# Substitutions in a nanobody against a DUF2325 protein

The target, a DUF2325 domain-containing protein from Myxococcota: MRITWIGGLDRNQAQLERMALQAGHHLEFHTGNTGGRGAAELRAAIERADLVIVLTDVNSHGGVLLAKKLCQKLGRAAFMARRCGASRFQQLLDALAQRESRYLATG

The starting nanobody (VHH): EVQLVESGGGVVQPGRSLRLSCAASGFPLSNYIMHWVRQAPGKGLEWIGNIYGYGRTNYNPSLKSLVTISRDDSTNTLYLQMNSLRAEDTAIYYCARVDSLFRREPSAYWGKGTLVTVSS

Co-folded model of the target and the binder:
Amino acid sequence: MRITWIGGLDRNQAQLERMALQAGHHLEFHTGNTGGRGAAELRAAIERADLVIVLTDVNSHGGVLLAKKLCQKLGRAAFMARRCGASRFQQLLDALAQRESRYLATG
Amino acid sequence: EVQLVESGGGVVQPGRSLRLSCAASGFPLSNYIMHWVRQAPGKGLEWIGNIYGYGRTNYNPSLKSLVTISRDDSTNTLYLQMNSLRAEDTAIYYCARVDSLFRREPSAYWGKGTLVTVSS
Repeated sequence: MRITWIGGLDRNQAQLERMALQAGHHLEFHTGNTGGRGAAELRAAIERADLVIVLTDVNSHGGVLLAKKLCQKLGRAAFMARRCGASRFQQLLDALAQRESRYLATG
Repeated sequence: EVQLVESGGGVVQPGRSLRLSCAASGFPLSNYIMHWVRQAPGKGLEWIGNIYGYGRTNYNPSLKSLVTISRDDSTNTLYLQMNSLRAEDTAIYYCARVDSLFRREPSAYWGKGTLVTVSS
């Protein structure tokens, strides 16, 4: 799946990207800044996404609101998260994998 | 083009072991969660387990002591080791990769399956 991650700091991006890739996902980042080309880039990233993760604690207020609005408009699943580092992201990946197992068994 | 081809099924005696293979093409196994699933005659699909790209495995609790999932990245081949086979393990065995769960209709890539028959 393609996952768009909105907000946060960039120091852990490589680790998060590797974690997603090894779970069969492509992770794309956006800072949440809507100034300049930021709003247009955010819309494009959400349009490409199968799932959107929105950080609510390390994000611009405008970025959170725009992301929520765009996900609703475009019919994209949005996951709102706080304090989401590598450990919590692994928990999300595990939950996604469990959803895969349930889908395959009910098919 | 994504393709999955299972092999290694056949007739085996109860109590024996069997290793199934899933040859993957069109993508590297090390980048995806891969699943094993089976369907016994007249029953629904049963999830066996998965393996992450980095090698972590998870199993159906009812099968955990009987099965092991592994992978050879150099041949891009997924394995299912089954031990102490019983008649109830008779099924068609599939490998699968989930494609999408969220945007529209969920989808997965499935192999054709390989039949395992446990019989005296």

The site combines the target's helical stretch from Q90 to A105, a helix end at L21 to G24, and a patch including M1, D50 and R76. Broadly, the binder's CDR1 and CDR2 loops meet the helix end, CDR3 reaches the patch, and both loop and framework residues lie along the helical stretch.

All structures and binding effects here are predicted by computation, not measured in a laboratory. Numbering is sequential along each chain and follows no antibody scheme. Every substitution is in the binder, and each variant is built on and compared with the reference, the best design so far.

1. Q: Is predicted binding preserved, improved or reduced following Y52W? A: Improved. In CDR2, Y52 rests against target A23 and hydrogen-bonds to target D94. Tryptophan gives up that bond but spreads across target A23, L93, D94 and A97. The broader ring probably gains by covering more of this largely nonpolar surface. Y52W is carried into the reference.

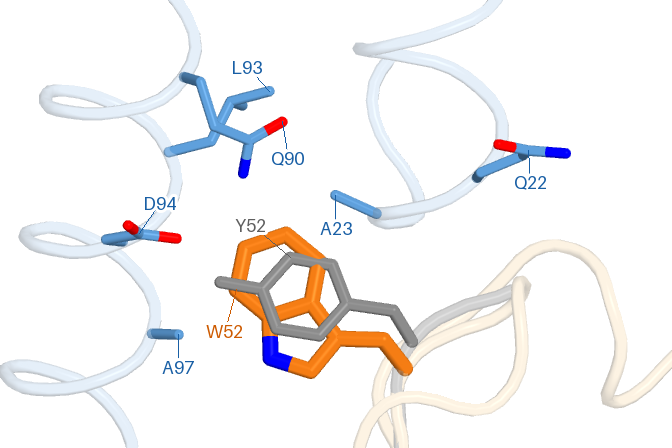
Y52W beside target A23, L93, D94 and A97, with the old side chain gray, the new one orange and target residues blue. The close-ups each come from a single predicted structure, whose polar contacts are dashed; only those that persist from model to model count as bonds in the text.

2. Q: What is the expected binding outcome of W52V? A: Probably greatly diminished binding. No reliable bound arrangement emerges, so the new contacts are unknown. A short, branched valine plausibly cannot span the surface from target A23 to A97 as tryptophan does. The reference keeps W52.

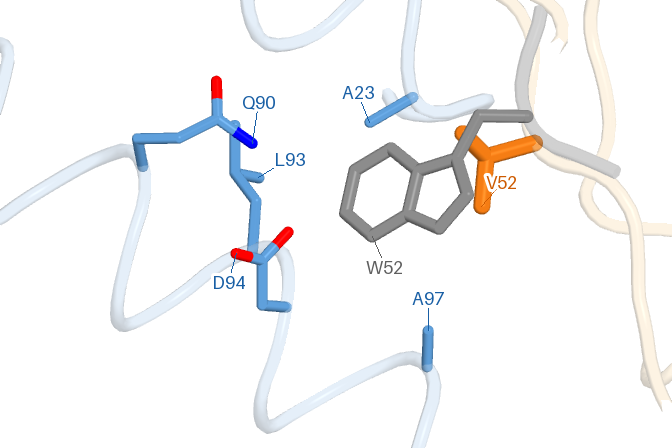
W52V with target A23, L93, D94 and A97.

3. Q: Would Y32F be a step backward for this binder? A: No, in the prediction it is more like standing still. Either ring at this CDR1 position lies against target G24, suggesting that the hydroxyl contributes little. Binder Y54 picks up a backbone hydrogen bond with target Q22, without evident benefit. The reference is unchanged.

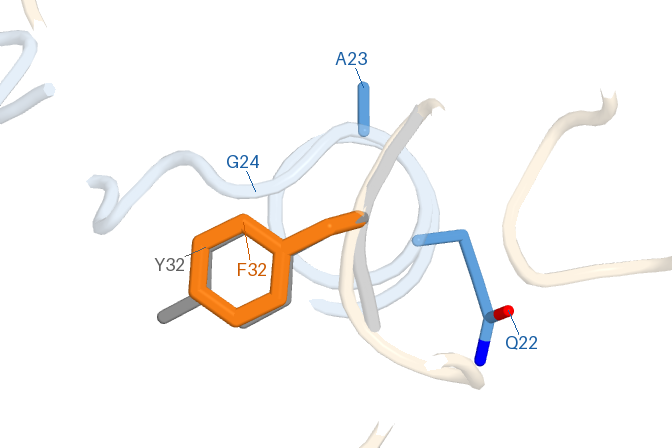
Y32F near target Q22, A23 and G24.

4. Q: What does H35K/Y54L/R103Y do to the modelled interaction? A: It loosens it severely. In the reference, CDR1 residue H35 hydrogen-bonds to target E100 and touches target L104, while Y54 in CDR2 meets target Q22. R103 in CDR3 lies against target D50 and R76 and hydrogen-bonds to the backbone of target E47. The variant cannot be placed dependably, and this result alone cannot assign blame among the substitutions. None is kept.

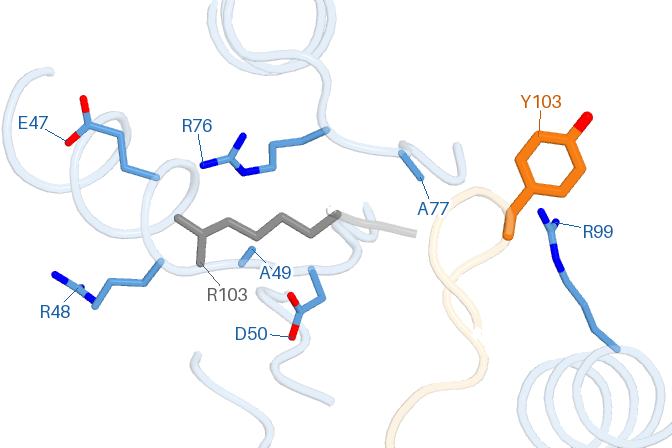
R103Y, with the variant overlaid on the reference pose, near target E47, D50 and R76.

5. Q: Does Y54N make this a better binder? A: Yes, it is predicted to. Asparagine keeps this CDR2 position in contact with target Q22. Elsewhere, binder L45 reaches target G107, and binder R103 loses its bond to target E47. A small polar residue may suit the polar glutamine better than a bulky ring, though the contacts do not clearly explain the gain. Y54N joins the reference.

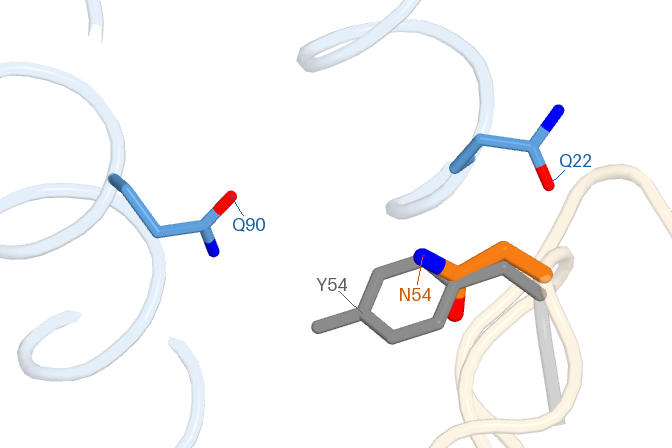
Y54N with target Q22 and Q90.

6. Q: After L29I/Y32F/R104P, is the binder expected to bind more or less avidly? A: More avidly, it seems. Binder positions 29 in CDR1 and 104 in CDR3 have no persistent target contact before or after, and position 32 stays against target G24. Binder L101 trades target Y103 for M1 and L96, and binder L45 leaves target G107. Proline might settle CDR3 into a useful shape, but no single substitution can be credited, and Y32F alone makes little difference in variant 3. All three enter the reference.

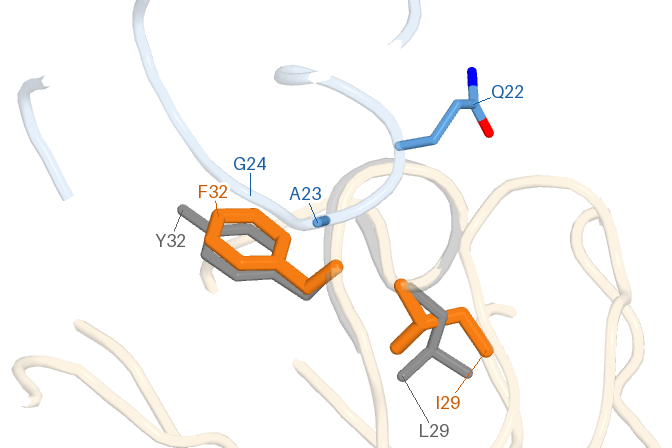
Y32F and L29I near target Q22, A23 and G24.

7. Q: Is computed binding preserved, improved or reduced following R103Y alone? A: Sharply reduced. Binder R103 forms a salt bridge with target D50, despite the nearby positive charge of target R76. With tyrosine, no convincing complex is found. A neutral ring cannot replace the charge pairing, which probably explains the loss. R103 stays.

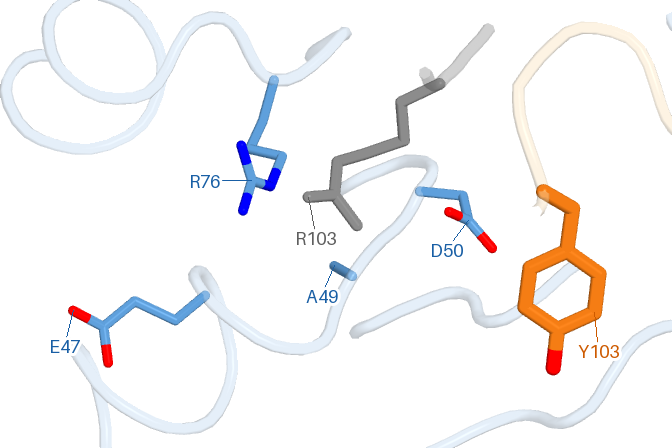
R103Y overlaid on the reference pose, with target E47, A49, D50 and R76.

8. Q: What is the expected binding outcome of I33F? A: Probably much weaker binding. I33 in CDR1 touches target A23, and phenylalanine adds target A97 and E100. However, binder V37, W52 and N54 lose their respective contacts with target L104, A23 and Q22. The ring seems to act as a wedge, gaining contacts at the expense of the surrounding fit. I33 is retained.

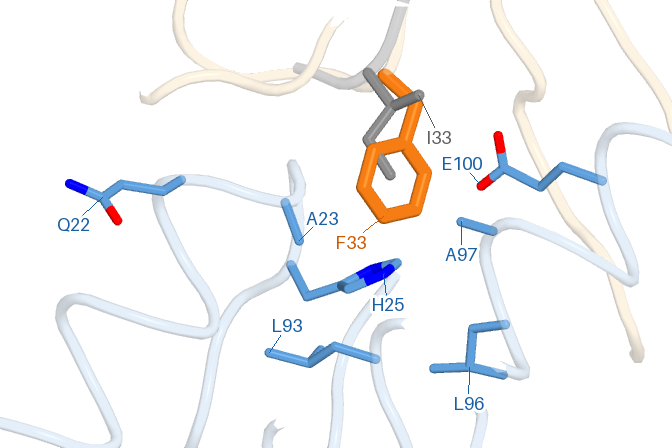
I33F among target Q22, A23, A97 and E100.

9. Q: Would L101F be a step backward? A: Yes, predicted binding worsens greatly. L101 in CDR3 fits against target M1, L96, R99 and E100. Phenylalanine keeps the last two but exchanges the nonpolar M1 and L96 for target Y103. Binder R103 also loses its packing against target D50, while binder L45 regains target G107. Leucine probably fits a recess that the flat ring cannot, and it remains in the reference.

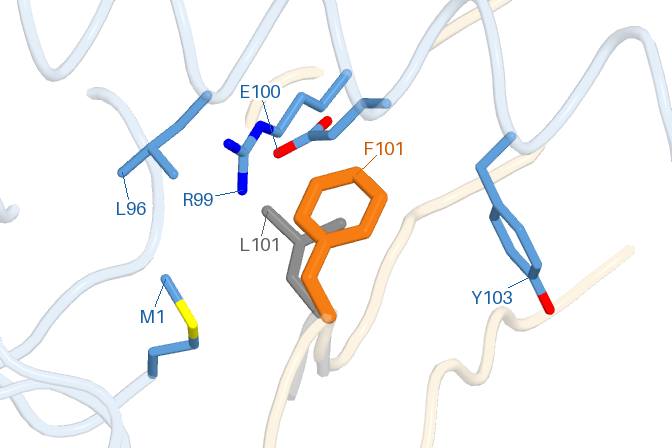
L101F with target M1, L96, R99, E100 and Y103.

10. Q: What does V98N/R103E/P106F do to the predicted interaction? A: It loosens it drastically, leaving no trustworthy arrangement to inspect. All three positions are in CDR3. Asparagine puts a polar group where V98 meets target E100 and L104, and glutamate reverses the charge facing target D50. Phenylalanine replaces the proline lying against target Y103. Each could do harm, but their shares cannot be separated here. The reference stands.

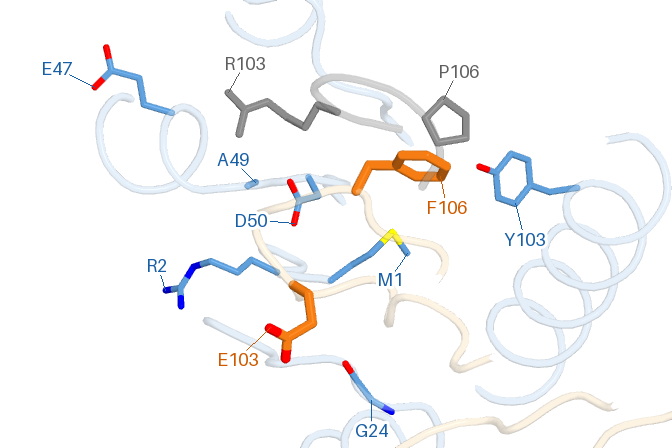
P106F and R103E overlaid on the reference pose, with target residues including D50 and Y103.

11. Q: Does R56T make this a better binder? A: No, a far worse one by prediction. R56 in CDR2 forms a salt bridge with target D94, whereas short, neutral threonine makes no lasting target contact. Binder L101 also loses target L96, and binder S107 loses a backbone hydrogen bond with target Y103. The charge pair may therefore steady the wider interface. R56 is kept.

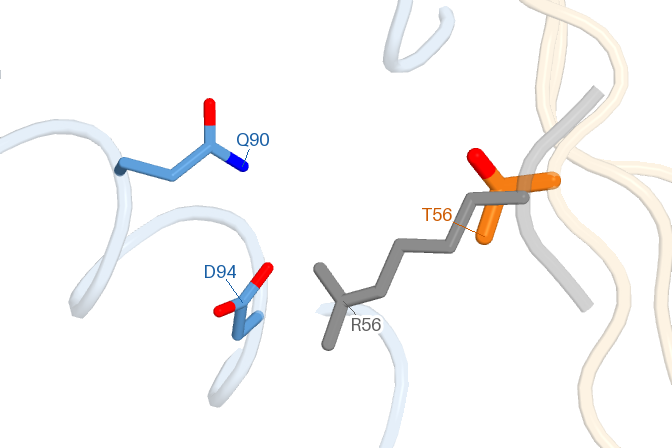
R56T beside target Q90 and D94.

12. Q: After N54Y, is binding expected to be more or less avid? A: Less avid, it seems. In the current reference, binder N54 both touches target Q22 and makes a backbone hydrogen bond with it. Tyrosine keeps only the packing, while binder L45 gains target G107. The preference for asparagine agrees with variant 5, although the gain there comes without that bond, so the bond is probably only part of the reason. N54 stays.

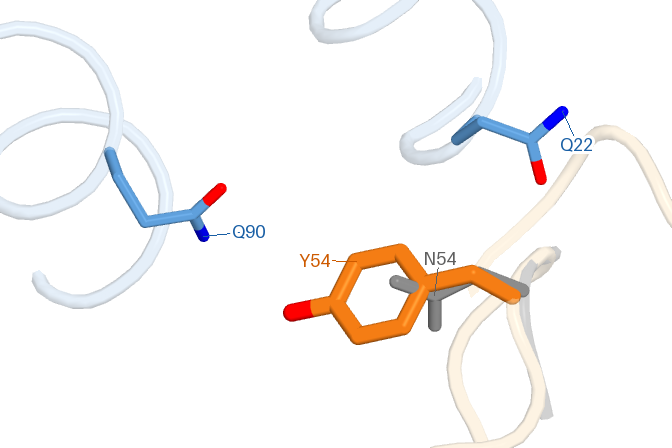
N54Y with target Q22 and Q90.

13. Q: Is modelled binding preserved, improved or reduced following F102W? A: Reduced. Both rings at this CDR3 position contact target M1, L51, A77, L96 and R99, a mostly hydrophobic pocket. Tryptophan finds no new partner, and binder N31 parts from target L21. The extra bulk may shift the binder because phenylalanine already fills the space. The reference keeps F102.

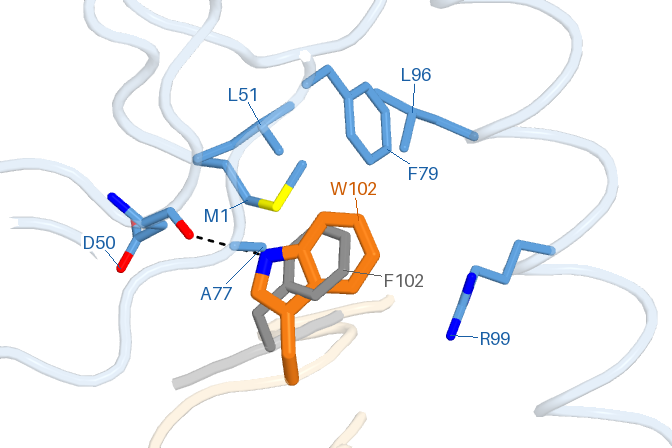
F102W among target M1, L51, A77, L96 and R99.

14. Q: What is the expected binding outcome of R103D? A: Probably a steep loss of binding. The variant has no well-defined position on the target. Aspartate cannot reproduce arginine's salt bridge with target D50 and may repel that residue. Since neutral tyrosine also fares very badly, losing the long, positive side chain is the likelier common cause. R103 remains.

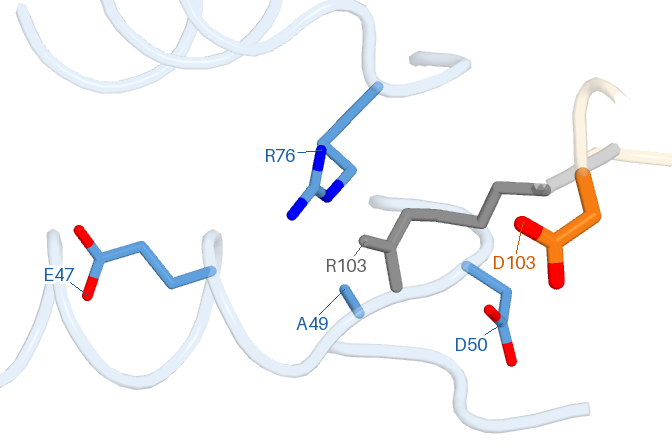
R103D overlaid on the reference pose, near target E47, D50 and R76.

15. Q: Would P106F alone be a step backward? A: Yes, computed binding falls a long way. Binder P106 rests on target Y103 and shares a backbone hydrogen bond with it. Phenylalanine still touches that tyrosine, but the bond disappears, as does the one from neighboring binder S107. Proline's constrained backbone probably holds this part of CDR3 in position for both. The substitution is not kept.

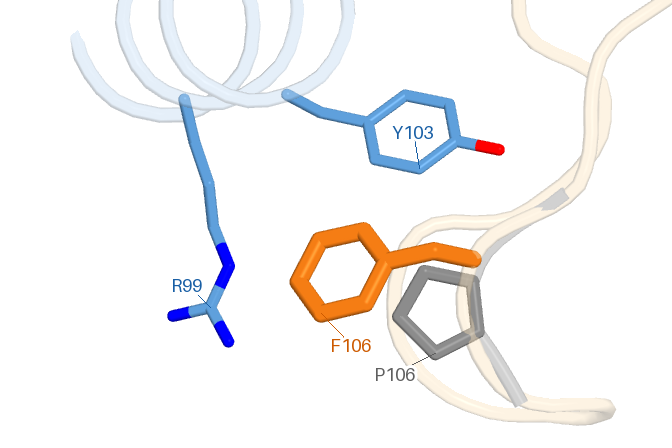
P106F beside target R99 and Y103.

16. Q: What does P106K do to the predicted interaction? A: It loosens it. Lysine forms a new salt bridge with target D50, but this position no longer touches target Y103, and the backbone bonds from binder positions 106 and 107 are lost. Binder L101 shifts from target M1 to Y103, and binder R103 stops packing against target R76. The new charge pair apparently cannot make up for a rearranged loop. P106 stays.

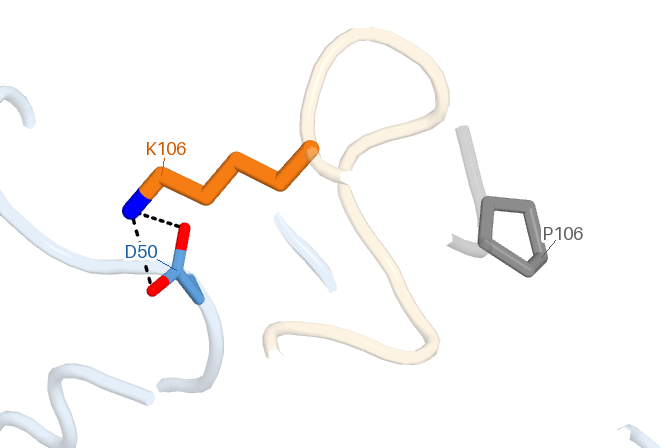
P106K and target D50, with the reference binder overlaid on the variant's pose.

The best design overall is variant 6, which carries L29I/Y32F/Y52W/Y54N/R104P. It is predicted to bind far better than the starting nanobody, and its interface is modelled with confidence.

Its sequence: EVQLVESGGGVVQPGRSLRLSCAASGFPISNFIMHWVRQAPGKGLEWIGNIWGNGRTNYNPSLKSLVTISRDDSTNTLYLQMNSLRAEDTAIYYCARVDSLFRPEPSAYWGKGTLVTVSS

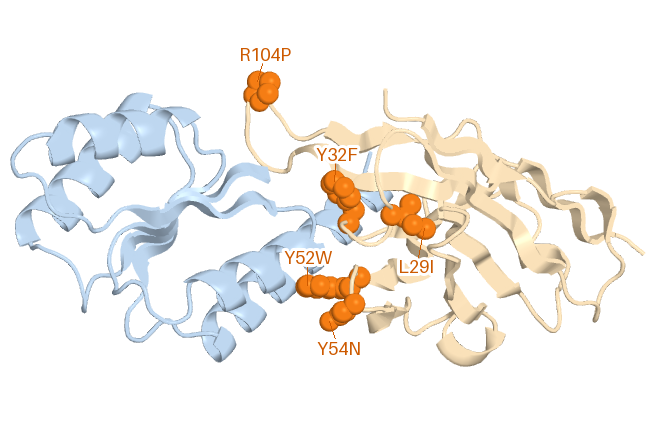
The whole final complex, with the target pale blue, the binder pale orange and side chains that differ from the start as orange spheres.

Against this target, the predictions favor nonpolar side chains sized to their sites. These are a broad tryptophan at binder position 52 over target A23, L93 and A97, a compact isoleucine at 33, and leucine at 101 with phenylalanine at 102 against target M1 and L96. They also favor arginines at binder positions 56 and 103, paired with target D94 and D50, asparagine over tyrosine at 54, and proline at 106 beside target Y103. Binder H35, V37, A96, V98 and W110 surround target L104, though none is varied alone.

The changes to avoid are shrinking binder position 52, putting bulkier rings at 33, 101 or 102, removing either arginine, and replacing P106. In these predictions, a new local contact does not pay when it costs the neighboring packing or backbone hydrogen bonds.